The starting design is a nanobody directed at a helix-turn-helix protein from Actinomycetes.

Target sequence: MVRQPLTPEQIEAGRRLGVRLRLARAGRDLAEVAHAAGISPETLRKIETGRLPSPGFGTIVCLGEALGVPVQELAATWRGGDLPLEAVS

Starting nanobody: QLQLVESGGGLVQAGGSLRLSCTASGSSLSMGWFRQGPGKEREFVASIITIDGSTYYADSVKGRFTISRDNAKNTLYLQMNSLKSEDTAVYYCAALSVTSGGDLELHWGKGTRVTVSS

Backbone model:
């Protein structure tokens, strides 16, 4: 099976997503949240640390539900957020 | 060992403004504010990612609160405008660091109390 390497943009997206999810998990145990989202603790650890930068959509939905974060916010985080571009016209 | 010191809490009238500060003893990947109201669980308020400055807000505070960071001073701010009685809580500064094993570790401040009177 042939796979394309991740772009620098996808790697950064994964790090933003991971940081946002880790902050949302706050003081909750990693294994507890992973179980609530239906994934292994190791999978959640990889997501949080950016080692799995493009998790499956079902995983994102379940994490959003487990952590109380809307899926659209997680998607915006992955894309680069809603940071305004300077309007120079 | 990352230390976080909050300040700026107090008593304020509804509709008023307050600015919270949090000084960190070291660098972090992200910082944010959480709050815990009477009889409630601690909840997310706002966060900022250090590298690119991306900000995120809870729906309940969007348009009223602004998170910002002074990178030179390692200081996080929360400008709170149009305060409501529902904003009464202990506000906690939080920061994410990377452990030597590559995991993310969340650090908490002691909290600063904000009381909004009607």
């Amino acid at each position: 099976m042939v796979r394309q390497p991740l772009t620098p943009e996808q790697i950064e997206a994964g790090r933003r997503l991971g940081v946002r999810l880790r902050l949302a998990r706050a003081g909750r145990d990693l294994a507890e949240v992973a179980h609530a989202a239906g994934i292994s603790p190791e999978t959640l650890r990889k997501i949080e640390t950016g080692r799995l930068p493009s998790p499956g959509f079902g995983t994102i939905v379940c994490l959003g539900e487990a952590l109380g974060v809307p899926v659209q916010e997680l998607a915006a985080t992955w894309r680069g957020g809603d940071l305004p571009l300077e309007a120079v016209s | 060992q990352l230390q976080l010191v909050e300040s700026g809490g107090g008593l304020v009238q509804a509709g008023g403004s307050l600015r919270l500060s949090c000084t960190a003893s070291g660098s972090s990947l992200s910082m944010g504010w959480f709050r815990q109201g009477p009889g409630k669980e601690r909840e997310f308020v706002a966060s900022i990612i250090t590298i690119d400055g991306s900000t995120y807000y809870a729906d309940s505070v969007k348009g009223r609160f602004t998170i910002s960071r002074d990178n030179a001073k390692n200081t996080l701010y929360l400008q709170m405008n149009s305060l409501k009685s529902e904003d009464t809580a202990v506000y906690y500064c939080a920061a994410l660091s990377v452990t030597s094993g590559g995991d993310l570790e969340l650090h908490w401040g002691k909290g600063t109390r904000v009381t909004v009177s009607s």

All structures and binding outcomes here are predictions from modelled complexes, not measurements. Residues are numbered sequentially along each chain, not by an antibody scheme.

The nanobody sits against an arginine-rich target helix and the loop after it. Binder Leu29, Ile49 and Leu96 gather around target Val19, while binder Phe34, Leu106 and Trp108 cover target Ala26. Binder Tyr56 lies against target Arg20 and Thr77, and binder Leu104 makes a backbone hydrogen bond to target Arg22. Each variant mutates the best nanobody so far, called the reference, and is compared with it.

## Positions 104 and 106

Problem: What does L104W/L106T do in CDR3, the third binding loop?

Solution: L104W/L106T is predicted to bind far worse and is dropped. The original leucines rest on target Arg22 and Ala26, whereas the variant has no reliable placement. Added bulk at 104 or lost hydrophobic surface at 106 could be responsible, but the pair does not separate them.

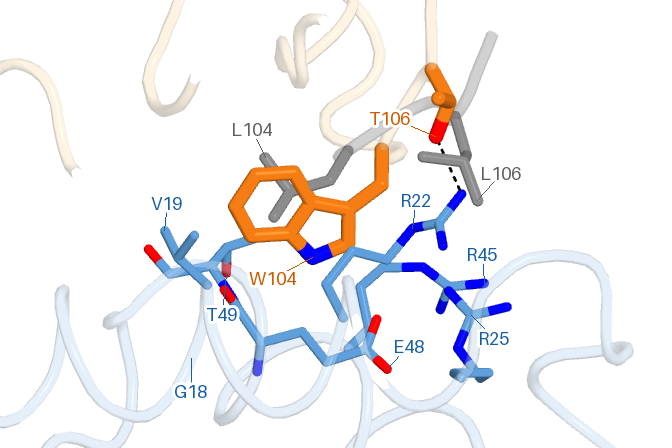
L104W/L106T near target Val19, Arg22 and Glu48, with old side chains gray, new ones orange and target residues blue. Each close-up shows one of several predicted models, with close polar atoms joined by dashes; the text goes by what most predictions agree on, which may be fewer bonds.

## Position 98

Problem: How does V98E, a negative charge in CDR3, fare?

Solution: V98E ranks higher and becomes the reference. Valine has no lasting partner, but glutamate forms a salt bridge with target Arg15. The gain probably comes from giving an idle position the reach and charge to pair with arginine.

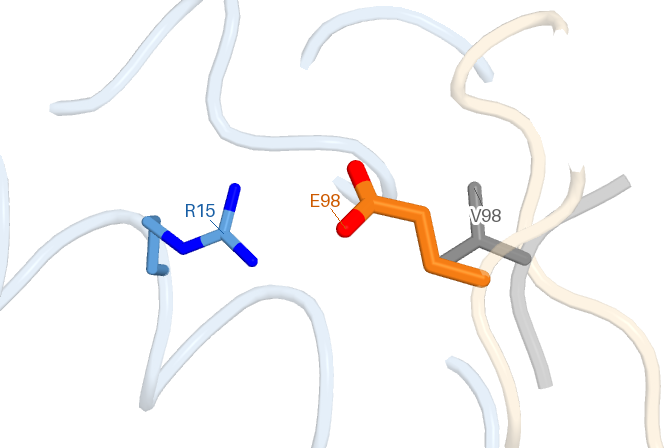
V98E beside target Arg15.

## Position 49

Problem: Does moving a side-chain branch in CDR2 with I49L matter?

Solution: I49L is predicted to bind about as well, so the reference stands. In this reference, isoleucine leans on target Arg16, while leucine touches Val19 too. The two are alike in size and hydrophobicity, which may be why the extra contact counts for little.

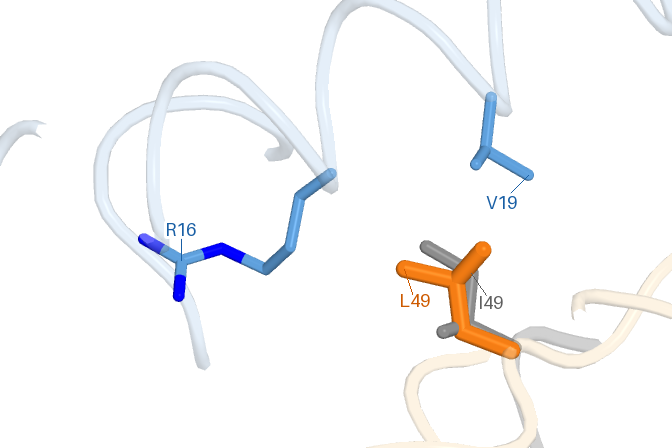
I49L with target Arg16 and Val19.

## Position 106

Problem: What follows when L106N puts a polar amide in CDR3?

Solution: L106N is strongly disfavored by the calculation, and leucine stays. Leucine covers target Ala26, but with asparagine the model cannot settle on a binding arrangement. An alanine methyl group offers an amide no hydrogen bond, so this spot likely needs a nonpolar partner.

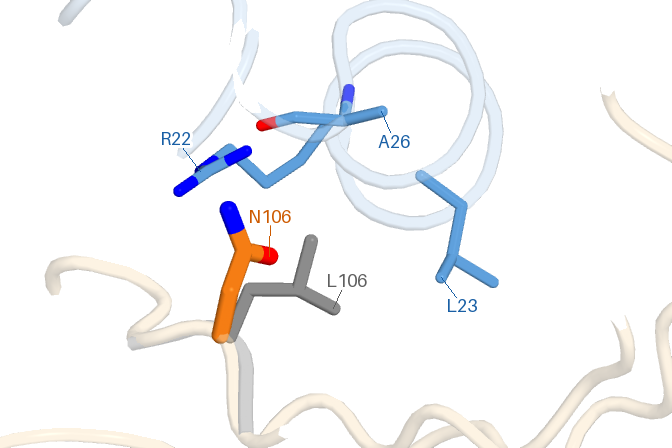
L106N overlaid on the earlier pose, with target Arg22, Leu23 and Ala26.

## Positions 49 and 96

Problem: What comes of I49L/L96V, which pairs the CDR2 swap with a shorter CDR3 side chain?

Solution: I49L/L96V is expected to enhance affinity, and both mutations enter the reference. Binder Leu49 again adds target Val19, while binder Val96 keeps target Val19 and Arg22 and gains Leu23.

Elsewhere, binder Tyr56 gains a hydrogen bond to target Thr77 and leaves target Glu73, which now forms a salt bridge with binder Lys62. Binder Phe44 loses target Arg20. Since I49L alone is neutral, L96V seems to drive the gain, alone or with Leu49, perhaps by letting the helix settle differently.

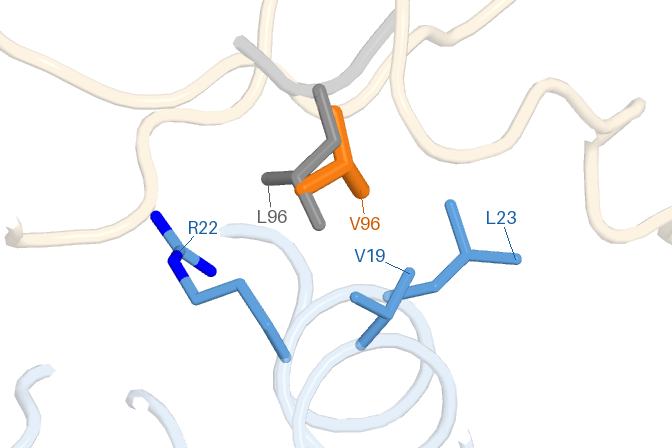
L96V among target Val19, Arg22 and Leu23.

## Position 101

Problem: What is the effect of G101D, an acid in the middle of CDR3?

Solution: G101D ranks about level and is not kept. Glycine only grazes target Arg45 and Arg51, and aspartate finds no stable partner. Nearby opposite charges evidently do not guarantee a salt bridge.

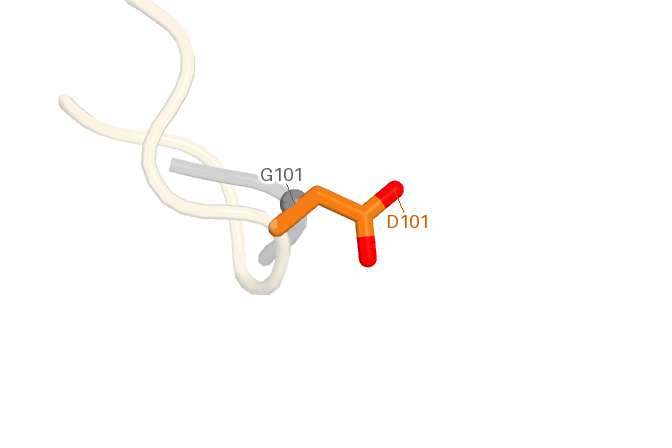
G101D, with no target residue close enough to draw.

## Position 28

Problem: How does the model respond to S28T, an extra methyl group in CDR1?

Solution: S28T is favored by the calculation and is carried forward. Neither serine nor threonine touches the target consistently, so the contacts do not explain the gain. An effect on loop shape is possible.

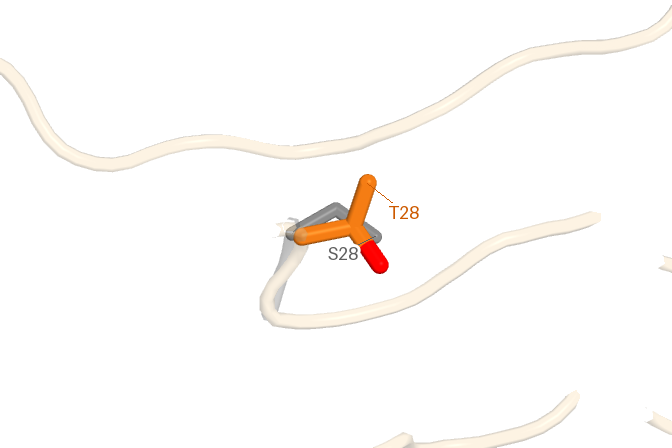
S28T, with no target residue within drawing range.

## Position 101 with Thr28

Problem: What does G101D do now that the binder carries Thr28?

Solution: G101D again leaves predicted binding about the same, and glycine remains. Here glycine has no regular target contact and aspartate merely brushes target Arg51, apparently too little to matter.

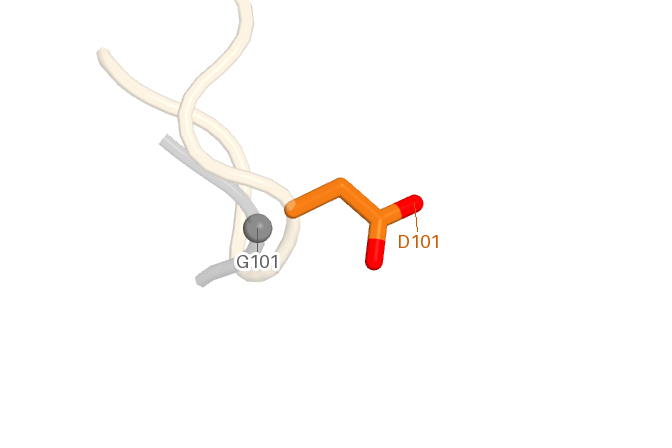
G101D, without any target residue near enough to show.

## Positions 52 and 54

Problem: How does D52Y/S54T in CDR2 compare?

Solution: D52Y/S54T is about as likely to bind, by the model, and is set aside. Binder Asp52 has a salt bridge to target Arg16. Tyrosine instead lies against target Arg16 and Glu12 and hydrogen-bonds to the latter, while binder position 54 loses a faint touch on target Gly81. The gains and losses may cancel.

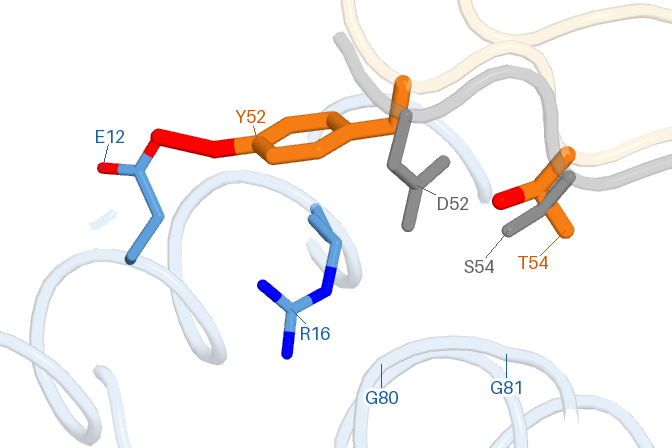
D52Y/S54T with target Glu12, Arg16, Gly80 and Gly81.

## Position 96

Problem: What happens when V96A shortens this CDR3 side chain further?

Solution: V96A ranks far lower, so valine is retained. Valine fits against target Val19, Arg22 and Leu23, whereas alanine hardly reaches Val19. A lone methyl probably leaves this hydrophobic space underfilled, so smaller appears helpful only as far as valine.

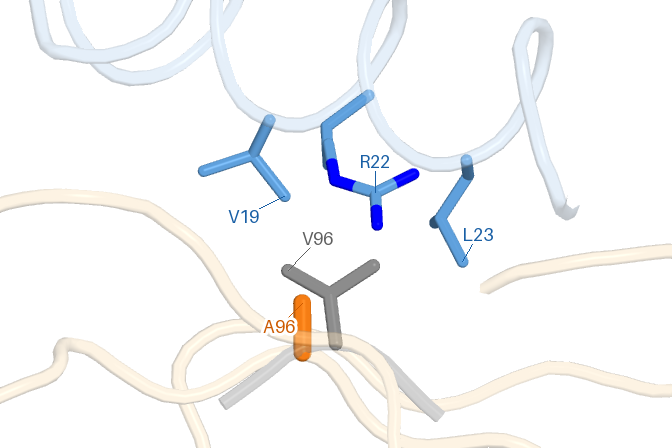
V96A facing target Val19, Arg22 and Leu23.

## Position 29

Problem: What does an aromatic ring bring to CDR1 in L29Y?

Solution: L29Y is predicted to bind worse and is not adopted. Leucine lies against target Arg15 and Val19. Tyrosine keeps Val19 but trades the Arg15 packing for a hydrogen bond. Binder Phe44 and Ser47 gain target Leu23, while binder Val96 loses target Arg22. The ring may shift the fit at a cost the hydrogen bond cannot repay.

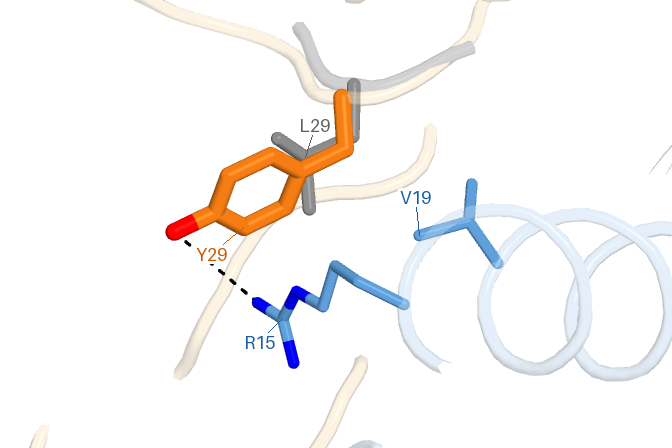
L29Y next to target Arg15 and Val19.

## Position 47

Problem: How does S47L, a larger hydrophobic residue just before CDR2, fare?

Solution: S47L is expected to reduce affinity sharply, and serine stays. Serine skims target Arg20 and Leu23, and leucine presses against both. These added contacts do not explain the loss, though crowding is a plausible cause.

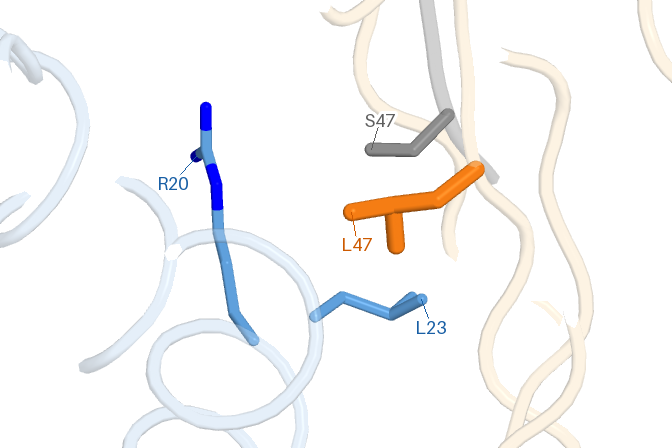
S47L alongside target Arg20 and Leu23.

## Positions 56 and 104

Problem: What results from Y56F/L104D, which removes a hydroxyl and adds an acid?

Solution: Y56F/L104D is far less likely to bind, by the model, and is discarded. Binder Phe56 keeps target Arg20 and Thr77 and adds Glu73, but cannot hydrogen-bond to Thr77. Binder Asp104 stays against target Arg22 and gains a salt bridge to Arg15, yet loses the backbone bond to Arg22 and leucine's packing against Val19 and Glu48. Either mutation's losses could outweigh the new charge pair.

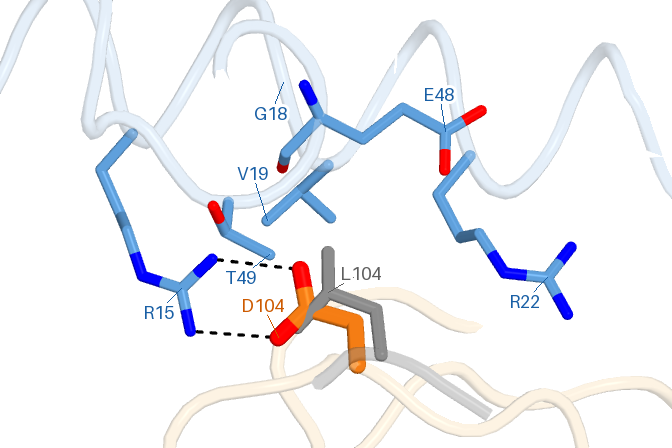
L104D with target Arg15, Val19, Arg22 and Glu48.

## Positions 96 and 98

Problem: What do two CDR3 tyrosines, V96Y/E98Y, do?

Solution: V96Y/E98Y ranks far below the reference, which stands. Binder Val96 normally meets target Val19, Arg22 and Leu23, and binder Glu98 pairs with target Arg15. The variant yields no dependable complex. Overfilling at 96, losing the charge at 98, or both may account for this.

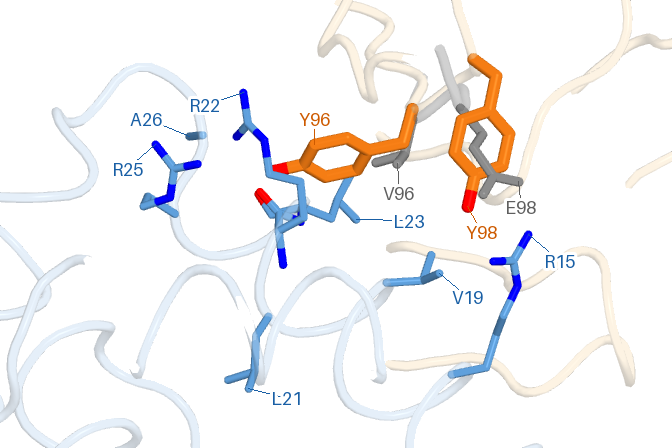
V96Y/E98Y overlaid on the earlier pose, near target Arg15, Val19, Arg22 and Leu23.

## Positions 98 and 105

Problem: How does replacing both CDR3 glutamates with E98D/E105Y turn out?

Solution: The calculation disfavors E98D/E105Y, so both glutamates remain. The salt bridge from binder position 98 to target Arg15 fades to a marginal contact, while either residue at 105 only brushes target Arg22. Aspartate may be one carbon too short, although E105Y could also contribute.

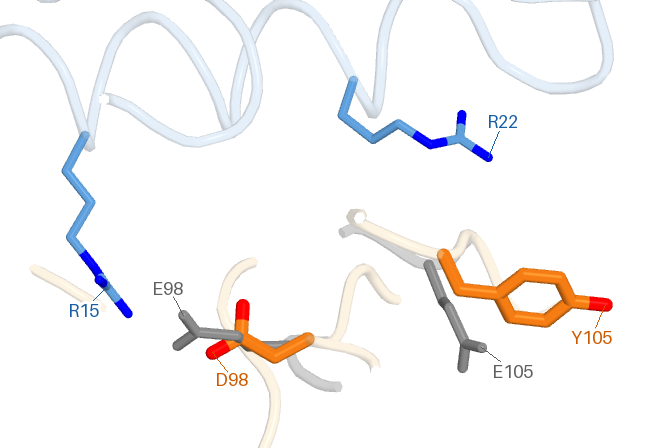
E98D/E105Y with target Arg15 and Arg22.

## Positions 54 and 94

Problem: What is the effect of S54H/A94W, which adds rings in CDR2 and at the base of CDR3?

Solution: S54H/A94W is predicted to bind much worse and is dropped. Binder Ser54 lightly touches target Gly81, as binder Ala94 does target Leu23, but the variant cannot be placed with confidence. Tryptophan may lack room, though histidine's share is unknown.

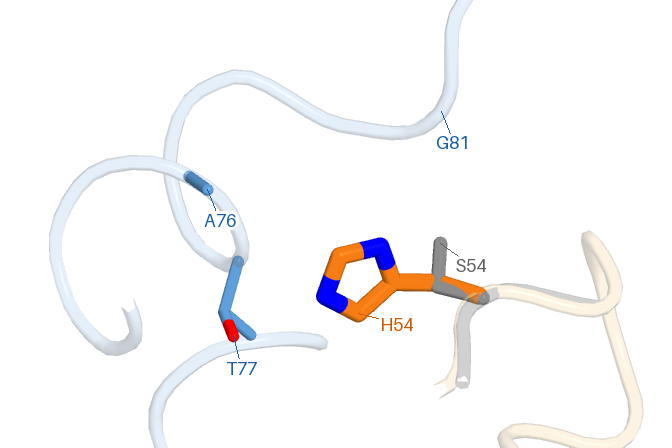
S54H overlaid on the earlier pose, with target Ala76, Thr77 and Gly81.

## Position 51

Problem: What does I51E, another acid in CDR2, change?

Solution: I51E leaves expected affinity about unchanged and is not kept. Isoleucine grazes target Glu12, Arg15 and Arg16. Glutamate lies along Arg16 and forms a salt bridge with it, but sits near the like charge of Glu12, and binder Glu98 loses its bridge to target Arg15. These effects plausibly offset each other.

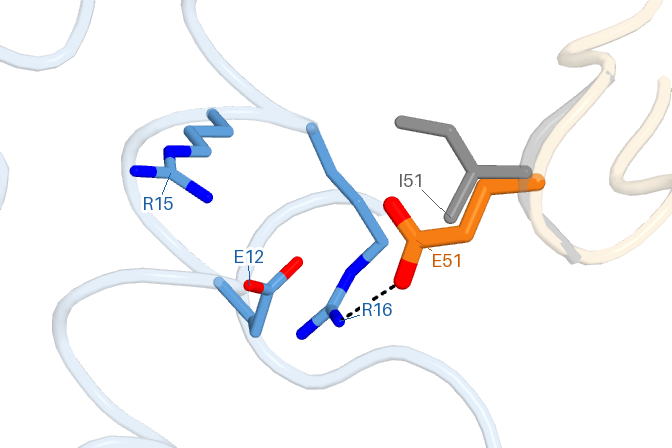
I51E among target Glu12, Arg15 and Arg16.

## Position 30

Problem: How does S30K, a long, positive side chain in CDR1, fare?

Solution: S30K ranks much lower, leaving the reference as it is. Serine sits just within reach of target Val19 and Leu23, and with lysine no convincing complex emerges. Lysine may be too large for this nonpolar spot, and the helix's arginines could repel it.

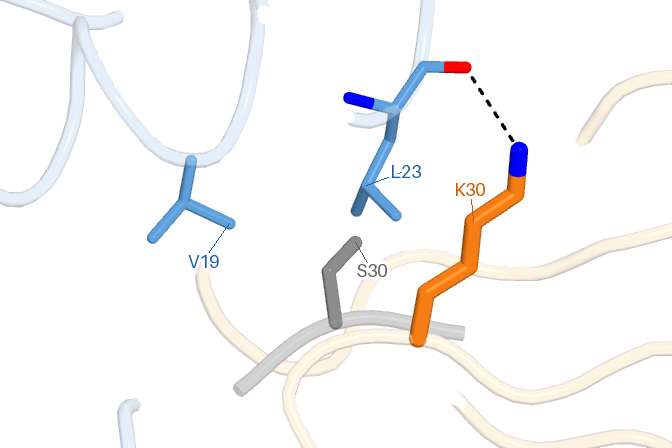
S30K near target Val19 and Leu23.

## The resulting design

The best design overall carries S28T/I49L/L96V/V98E. It is predicted to bind far better than the start, with a confidently modelled interface.

Final nanobody: QLQLVESGGGLVQAGGSLRLSCTASGSTLSMGWFRQGPGKEREFVASILTIDGSTYYADSVKGRFTISRDNAKNTLYLQMNSLKSEDTAVYYCAAVSETSGGDLELHWGKGTRVTVSS

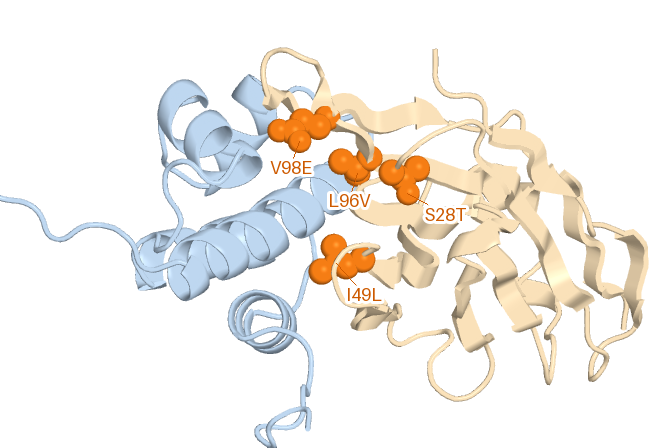
The final complex, with the target pale blue, the binder pale orange and the S28T/I49L/L96V/V98E side chains as orange spheres.

The predictions favor closely sized hydrophobic side chains over target Val19, Leu23 and Ala26, supplied by binder Leu29, Phe34, Leu49, Val96, Leu104, Leu106 and Trp108. Valine is the preferred size among those tried at 96, leucine beats tyrosine at 29 and asparagine at 106, and position 49 accepts leucine or isoleucine. The case for Phe34 and Trp108 rests on contacts alone.

Around that patch, the favored design meets the target's polar groups. Binder Glu98 pairs with target Arg15, and binder Asp52, which appears replaceable, with target Arg16. Binder Tyr56 hydrogen-bonds to target Thr77, and binder Leu104 keeps its backbone bond to target Arg22. Threonine is favored at binder position 28 for reasons the contacts do not reveal.

The predictions argue against shrinking binder position 96 to alanine, making 106 polar, or replacing the small serines at 30 and 47 with lysine and leucine, respectively. Extra acids bring no predicted benefit where they lack a steady partner, as at 101, or gain one salt bridge while another is lost, as at 51.